The site on this DUF3828 domain-containing protein from Novosphingobium poses a problem of mixed chemistry. Leucines, valines and prolines offer greasy surface, but between them lie amide side chains and loop backbone that need hydrogen-bond partners if they are buried. The binder is a nanobody, numbered sequentially along its chain, as is the target. All structures and outcomes here are computed predictions, untested by experiment.

Target: MRRMLMAMALLATPAMARVPEDLPMATPAQTLNVLYLDLAGLLGPRDRAPLWTGYLSQRLTALYDRMTALEATDGRRSLSREWLCLCDDPHHLKVPPLLVVENAGTDSAEVRVRLIGAAGWSRRLRVYMVREDAGWRIDDIAGEEGQRFSEAMARAVDAHVRGRGALGL

Starting nanobody: EVQLVESGGGLVQPGGSLRLSCAASGGTFSDSLMGWFRQAPGKEREFVAAILVPRGSTAYADSVKGRFTISADNSKNTAYLQMNSLKPEDTAVYYCAKDLNIDEADWGQGTLVTVSS

A model of the two together, with the target as the first chain:
Amino acid sequence: MRRMLMAMALLATPAMARVPEDLPMATPAQTLNVLYLDLAGLLGPRDRAPLWTGYLSQRLTALYDRMTALEATDGRRSLSREWLCLCDDPHHLKVPPLLVVENAGTDSAEVRVRLIGAAGWSRRLRVYMVREDAGWRIDDIAGEEGQRFSEAMARAVDAHVRGRGALGL
Amino acid sequence: EVQLVESGGGLVQPGGSLRLSCAASGGTFSDSLMGWFRQAPGKEREFVAAILVPRGSTAYADSVKGRFTISADNSKNTAYLQMNSLKPEDTAVYYCAKDLNIDEADWGQGTLVTVSS
Repeated sequence: MRRMLMAMALLATPAMARVPEDLPMATPAQTLNVLYLDLAGLLGPRDRAPLWTGYLSQRLTALYDRMTALEATDGRRSLSREWLCLCDDPHHLKVPPLLVVENAGTDSAEVRVRLIGAAGWSRRLRVYMVREDAGWRIDDIAGEEGQRFSEAMARAVDAHVRGRGALGL
Repeated sequence: EVQLVESGGGLVQPGGSLRLSCAASGGTFSDSLMGWFRQAPGKEREFVAAILVPRGSTAYADSVKGRFTISADNSKNTAYLQMNSLKPEDTAVYYCAKDLNIDEADWGQGTLVTVSS
């Protein structure tokens, strides 16, 4: 299995990265635009690789951490970074994405995201955002079919708990 | 609501320099992702550069890296784009945007840069 975190390929620094302290996560749109600049390799100068999980809410991070800990016990790996773009390699993305902020409240919002890439590639996402103490964070992602990242991870965790045969993702 | 005003465009010869300004009014500049886009006739908009205010981290499109420098003066609510070693391919209308959101009211009116012999 290939690790899809660009940050891990560039620099193997501690997993407790402080990316949120460096980012101006004041609005949902700003947070997503910074994320996609990071994923596309355009954000710098930086002395360390970005940790893409730093853009996630505490809730989503906890689920991801639980899933990855369980996957380590049975050797199956789920690809997780590609949920952010529905792609293997974000360097082909044209930045910024097209964003439409919807249902914006004080502490939550939904953002429709259209990603555009090379050779006519495009994807549509719905990103669920929450405001935390350090700024806006991604709380869930849904693809065009409605499948949510959080639900895929929860299913993977449930399958591991119930025994062998869990399918990642 | 923030209004953005671009200035500094003009006609310049290849190899020349220009400095664009993006002044914000009606809101705060702090904790912003300020950026520049450009659009040549008949082409889609293209990302040029962005800066995280006040931390100062920057991003550049590959086509301008090393030639263009983005900066910000938080006290004046103004972002700048220093454009050096200009090429005919840099000819475009340049727009600034707060938070890189070009579908919203945070988009400036644009300033024309023409690079021609």

At the outset, the binder's Asp31, Leu33, Asp99 and Leu100 meet a target helix carrying Gln30, Asn33 and Leu37, while CDR2 and two framework phenylalanines reach the surrounding loops. Each mutant is made from and compared with the reference, the best design so far.

## Mutant 1: positions 33 and 59

Leu33 to Tyr with Ala59 to Phe is predicted to be strongly affinity-lowering. In CDR1, Leu33 rests against target Asn33 and Leu37; in CDR2, Ala59 nestles among target Leu37, Leu42 and Leu43. The mutant finds no convincing binding mode. Crowding is plausible, but either ring could be responsible.

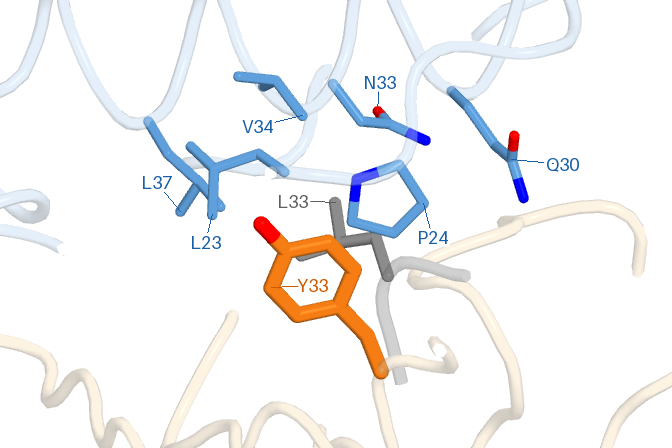
Leu33 to Tyr near target Gln30, Asn33 and Leu37, with the old side chain gray, the new one orange and target residues blue. Throughout, dashed lines are the polar contacts of just the one model drawn; the text goes by what most predictions agree on, which may be fewer bonds.

## Mutant 2: position 54

For Pro54 to Lys, predicted affinity rises relative to the reference. This CDR2 proline has no consistent target contact, and the lysine only grazes target Pro24, while binder Leu33 loses its packing on target Asn33. The contacts hardly explain the gain, though removing proline may relax the loop. This mutant becomes the reference.

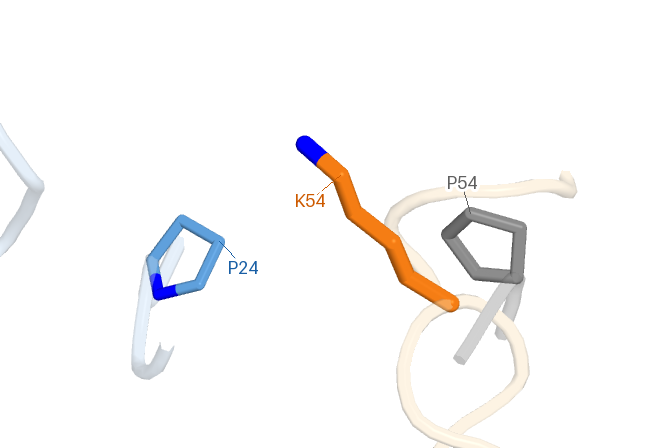
Pro54 to Lys beside target Pro24.

## Mutant 3: positions 52 and 55

Once Leu52 to Met and Arg55 to Val are introduced, the modelled interaction weakens. In the current reference, Leu52 has no steady partner and Arg55 hydrogen-bonds to the backbone of target Arg48. Methionine gains packing on target Pro24 and Leu43, while valine merely leans on target Asp22. The lost bond may outweigh the new packing, but these CDR2 mutations are not separated.

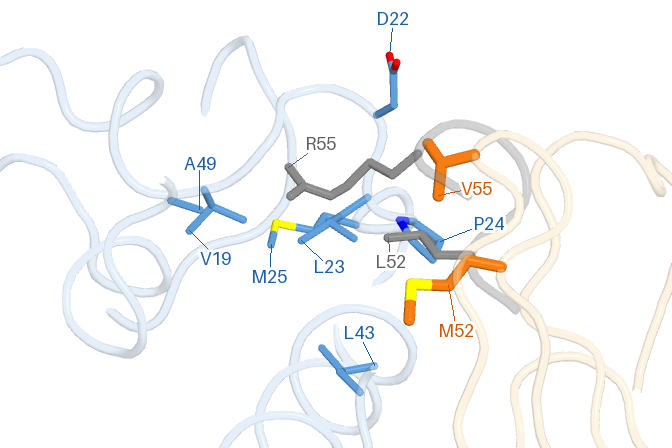
Leu52 to Met and Arg55 to Val near target Asp22, Pro24 and Leu43.

## Mutant 4: position 99

The Asp99 to Tyr mutant is predicted to bind far more weakly. This CDR3 aspartate packs against and hydrogen-bonds to target Gln30, and its backbone bonds to target Asn33. With tyrosine, no reliable complex emerges. A short carboxylate probably suits these helix amides in a way a long aromatic cannot.

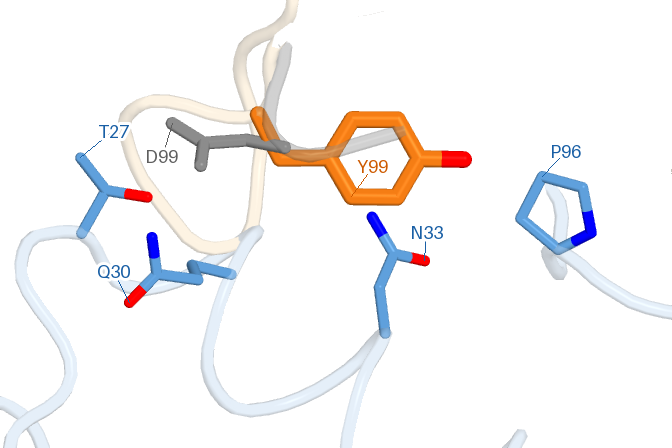
Asp99 to Tyr, laid onto the reference pose near target Gln30 and Asn33.

## Mutant 5: positions 54 and 58

For Lys54 to Trp with Thr58 to Tyr, computed affinity falls sharply. Tryptophan replaces a light touch on target Pro24 with packing on Leu23 and Pro24. However, Thr58's main-chain hydrogen bond to target Gly44 disappears, and tyrosine only skims target Leu42, Leu43 and Gly44. Losing that CDR2 pairing is a likely cost, though tryptophan may contribute.

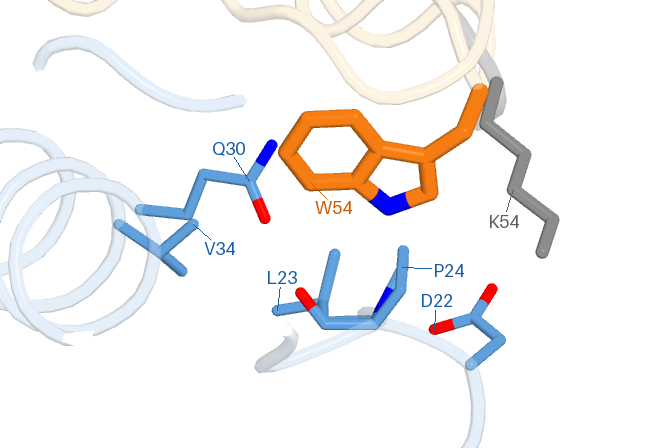
Lys54 to Trp near target Leu23 and Pro24, with the old binder laid onto the new pose.

## Mutant 6: position 58

Once Thr58 to Ser is introduced, the predicted interaction persists essentially unaltered. Serine keeps the main-chain bond to target Gly44, so threonine's methyl group seems dispensable. The reference retains threonine.

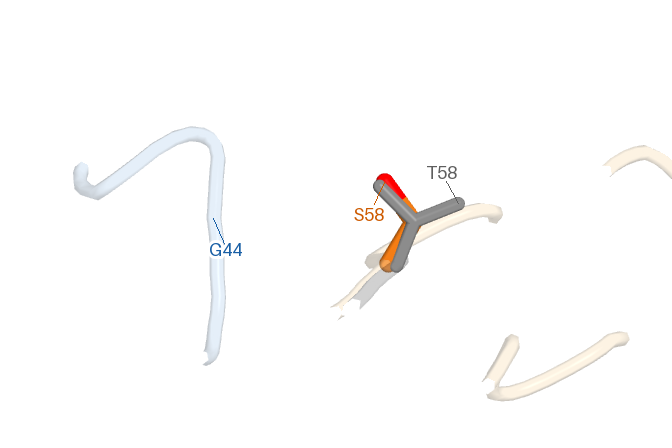
Thr58 to Ser beside target Gly44.

## Mutant 7: position 99

Asp99 to Met comes out as strongly affinity-lowering in the prediction. Aspartate's bonds to target Gln30 and Asn33 give way to a complex that cannot be placed with confidence. Methionine is flexible and slimmer than tyrosine, which suggests that the missing carboxylate matters beyond any problem of bulk.

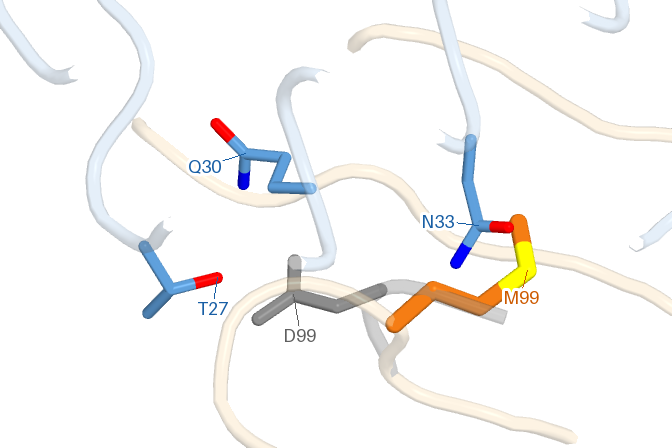
Asp99 to Met, laid onto the reference pose near target Gln30 and Asn33.

## Mutant 8: position 59

For Ala59 to Pro, expected affinity drops steeply. Alanine packs against target Leu37 and Leu42, whereas proline meets Leu42 and Leu43, and the binder shifts. Its Arg55 gains a salt bridge to target Asp22, and its Leu100 a backbone bond to target Asn33. But binder Asp31 and Asp99 lose their backbone bonds to the helix, and binder Ile102 leaves target Pro96. Even a small ring here appears to unseat distant contacts.

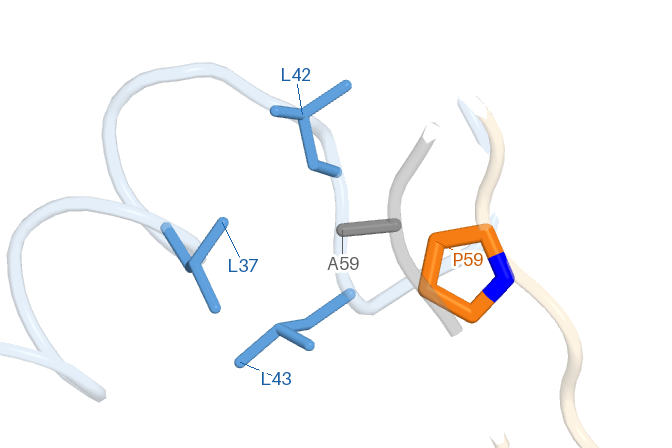
Ala59 to Pro among target Leu37, Leu42 and Leu43.

## Mutant 9: positions 31 and 33

With Asp31 to Gln and Leu33 to His in place, the modelled interaction weakens greatly. In the reference, Asp31's backbone bonds to target Gln30, and Leu33 lightly touches target Gln30, Asn33 and Val34. The mutant has no dependable docking arrangement. A polar ring may fit poorly against the helix, but either CDR1 mutation could be the cause.

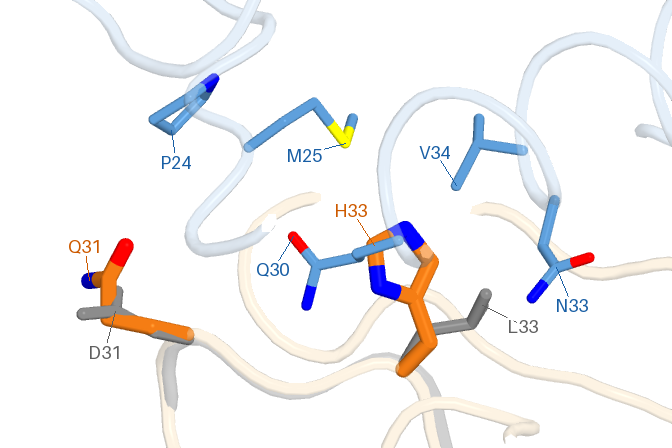
Asp31 to Gln and Leu33 to His, laid onto the reference pose near target Gln30, Asn33 and Val34.

## Mutant 10: positions 33 and 58

Leu33 to Tyr with Thr58 to Leu is predicted to be severely affinity-lowering. Tyrosine turns a glancing helix contact into packing on target Asn33, Leu37 and Pro96, while Leu58 loses the bond to target Gly44 and just brushes Leu42. The binder moves: its Phe37 leaves target Pro96, and its Phe47 and Ala59 leave target Leu37. Tyrosine may be displacing these residues, although the broken backbone pairing could also explain the loss.

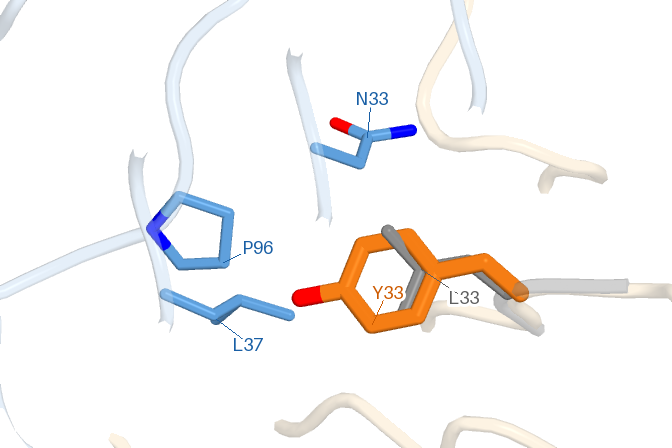
Leu33 to Tyr near target Asn33, Leu37 and Pro96, with the old binder laid onto the new pose.

## Mutant 11: positions 59 and 99

For Ala59 to His with Asp99 to Ser, predicted affinity falls a long way. Alanine's fit against target Leu37 and Leu42 and aspartate's grip on target Gln30 change together, and no credible complex results. Histidine may be too large or serine too weak a partner; this pair cannot tell us which.

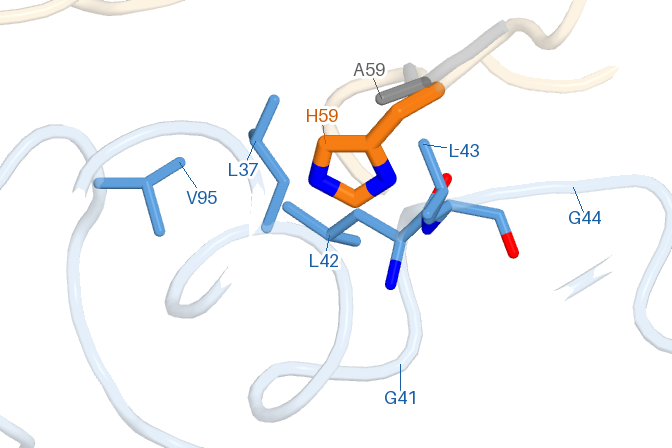
Ala59 to His, laid onto the reference pose near target Leu37, Leu42 and Leu43.

## Mutant 12: position 55

Once Arg55 to Glu is introduced, the computed interaction becomes much weaker. The bond to target Arg48's backbone goes, and glutamate lies against target Asp22, an acid beside an acid. The binder shifts and gains some packing, but its Phe47 trades target Leu37 and Leu42 for Pro96, which its Ile102 loses. Like valine, glutamate cannot donate a side-chain hydrogen bond, and charge repulsion probably adds to the cost.

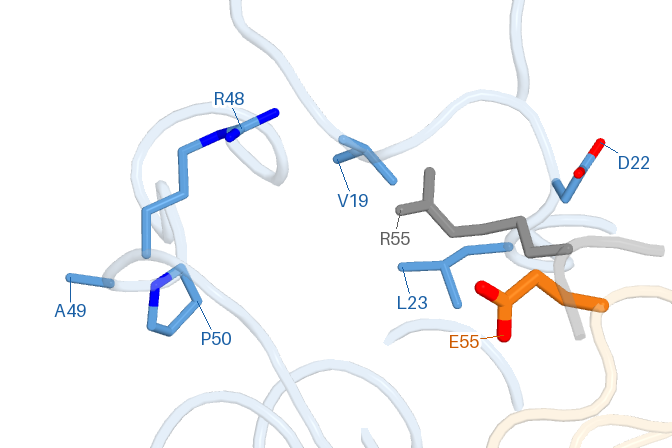
Arg55 to Glu near target Asp22 and Arg48.

## Mutant 13: position 33

Leu33 to Phe is modelled as strongly affinity-lowering. Where leucine only grazes the helix, the ring packs on target Pro24, Asn33, Val34 and Leu37, and the binder is displaced. Its Phe37 moves from target Pro96 to Leu98, and its Phe47 from target Leu37 and Leu42 to Pro96, despite a new salt bridge from binder Glu44 to target Arg114. A ring here seems to buy local packing at the framework's expense, consistent with the tyrosine and histidine mutants.

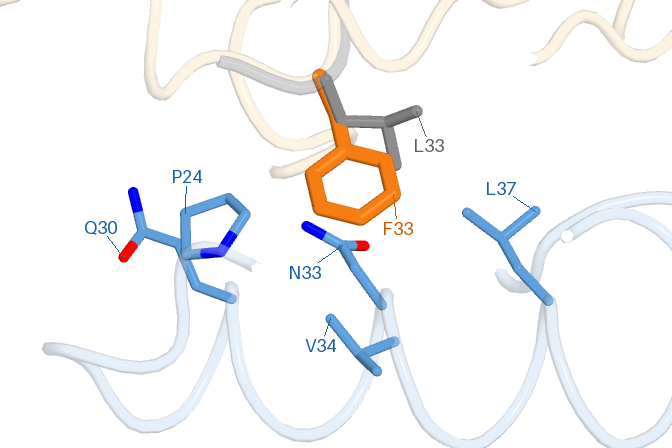
Leu33 to Phe near target Pro24, Asn33, Val34 and Leu37, with the old binder laid onto the new pose.

## Mutant 14: position 100

For Leu100 to Ile, predicted affinity falls drastically. This CDR3 leucine spans target Asn33, Leu37 and Pro96, and its isomer yields no trustworthy binding mode. Shape presumably matters here, since isoleucine is just as greasy but branches closer to the backbone.

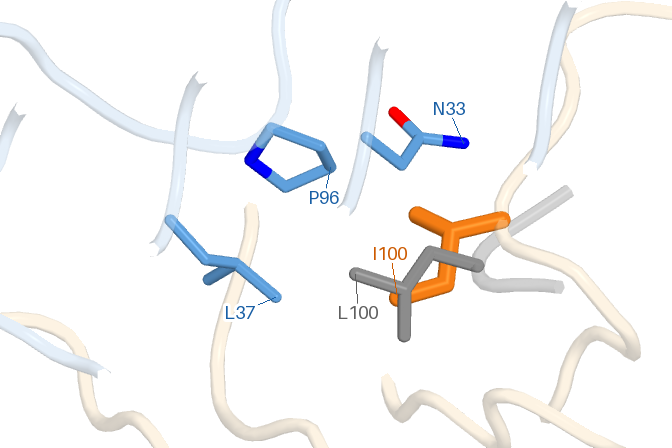
Leu100 to Ile among target Asn33, Leu37 and Pro96.

## Mutant 15: positions 57 and 58

Once Ser57 to Leu and Thr58 to Pro are introduced, the predicted interaction strengthens. Serine only skims target Leu43 and Gly44, whereas leucine packs against Leu43. Proline keeps the main-chain bond to Gly44, presumably through its carbonyl, and binder Arg55 gains packing on target Pro24. Hydrophobic burial and a stiffer CDR2 could both help, but neither is isolated. Both mutations join Lys54 in the new reference.

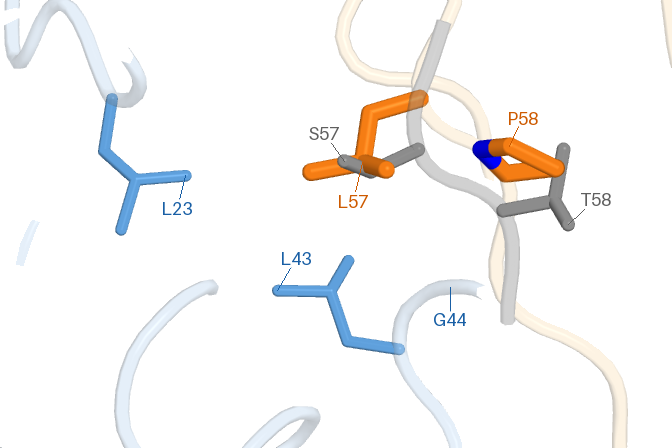
Ser57 to Leu and Thr58 to Pro beside target Leu43 and Gly44.

## Mutant 16: position 104

Glu104 to Trp is predicted to be affinity-lowering. Neither side chain makes steady target contact from this CDR3 position. Yet binder Glu44 loses its salt bridge to target Lys94, and binder Arg55 its packing on target Pro24. The effect looks indirect, and the contacts do not reveal its route.

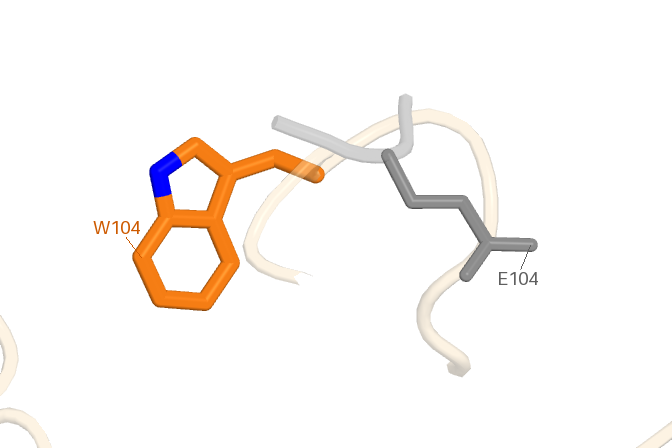
Glu104 to Trp, with the old binder laid onto the new pose and no target residue close enough to draw.

## Mutant 17: positions 101 and 103

For Asn101 to Asp with Asp103 to His, expected affinity falls. In CDR3, position 101 has no lasting contact either way, while histidine exchanges aspartate's light touch on target Leu98 and Leu99 for packing on target Val100. Binder Leu33, Glu44 and Arg55 lose contacts with target Gln30, Lys94 and Pro24, respectively. Those losses may outweigh the gain, with neither mutation singled out.

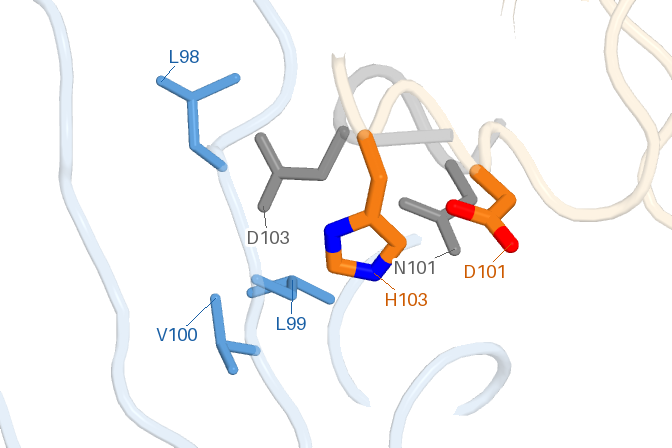
Asn101 to Asp and Asp103 to His near target Leu98, Leu99 and Val100.

## The resulting design

The best design is mutant 15, carrying Pro54 to Lys, Ser57 to Leu and Thr58 to Pro. It is predicted to bind far better than the starting nanobody, through a confidently modelled interface.

Final nanobody: EVQLVESGGGLVQPGGSLRLSCAASGGTFSDSLMGWFRQAPGKEREFVAAILVKRGLPAYADSVKGRFTISADNSKNTAYLQMNSLKPEDTAVYYCAKDLNIDEADWGQGTLVTVSS

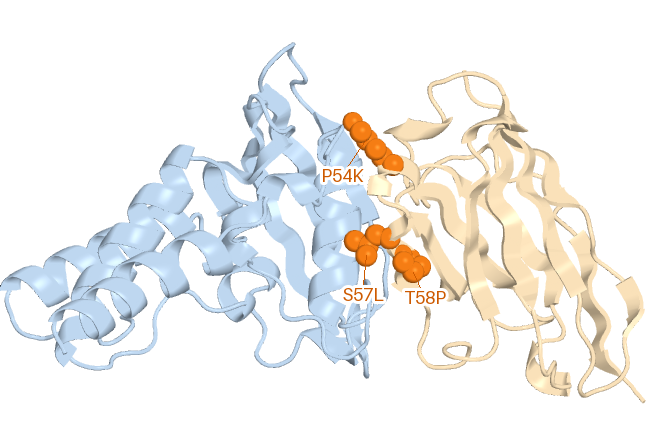
The final complex, target pale blue and binder pale orange, with Lys54, Leu57 and Pro58 as orange spheres.

## What this target wants

The predictions favor a closely fitted hydrophobic center. Around target Leu37, that means leucine at binder positions 33 and 100, alanine at 59 and phenylalanine at 47. Binder Phe37 and Ile102 cover target Pro96, though neither they nor Phe47 are mutated here.

Around that center, the predictions favor aspartate at binder position 99 for target Gln30, and arginine at 55 to bond to target backbone, at Asp22 in the final design. Main-chain bonds join binder Asp31, Pro58 and Tyr60 to target Gln30, Gly44 and Leu42. Position 58 keeps its bond with compact threonine, serine or proline. Predicted gains come from CDR2: lysine at 54, and leucine at 57 against target Leu43, paired with proline at 58.

The models argue against rings at binder positions 33 and 59, isoleucine at 100, an acid at 55 and replacing the carboxylate at 99. Bulk at 58 is also suspect, though seen only alongside other mutations. Extra packing repeatedly fails to pay when it comes with a displaced framework or lost backbone bonds.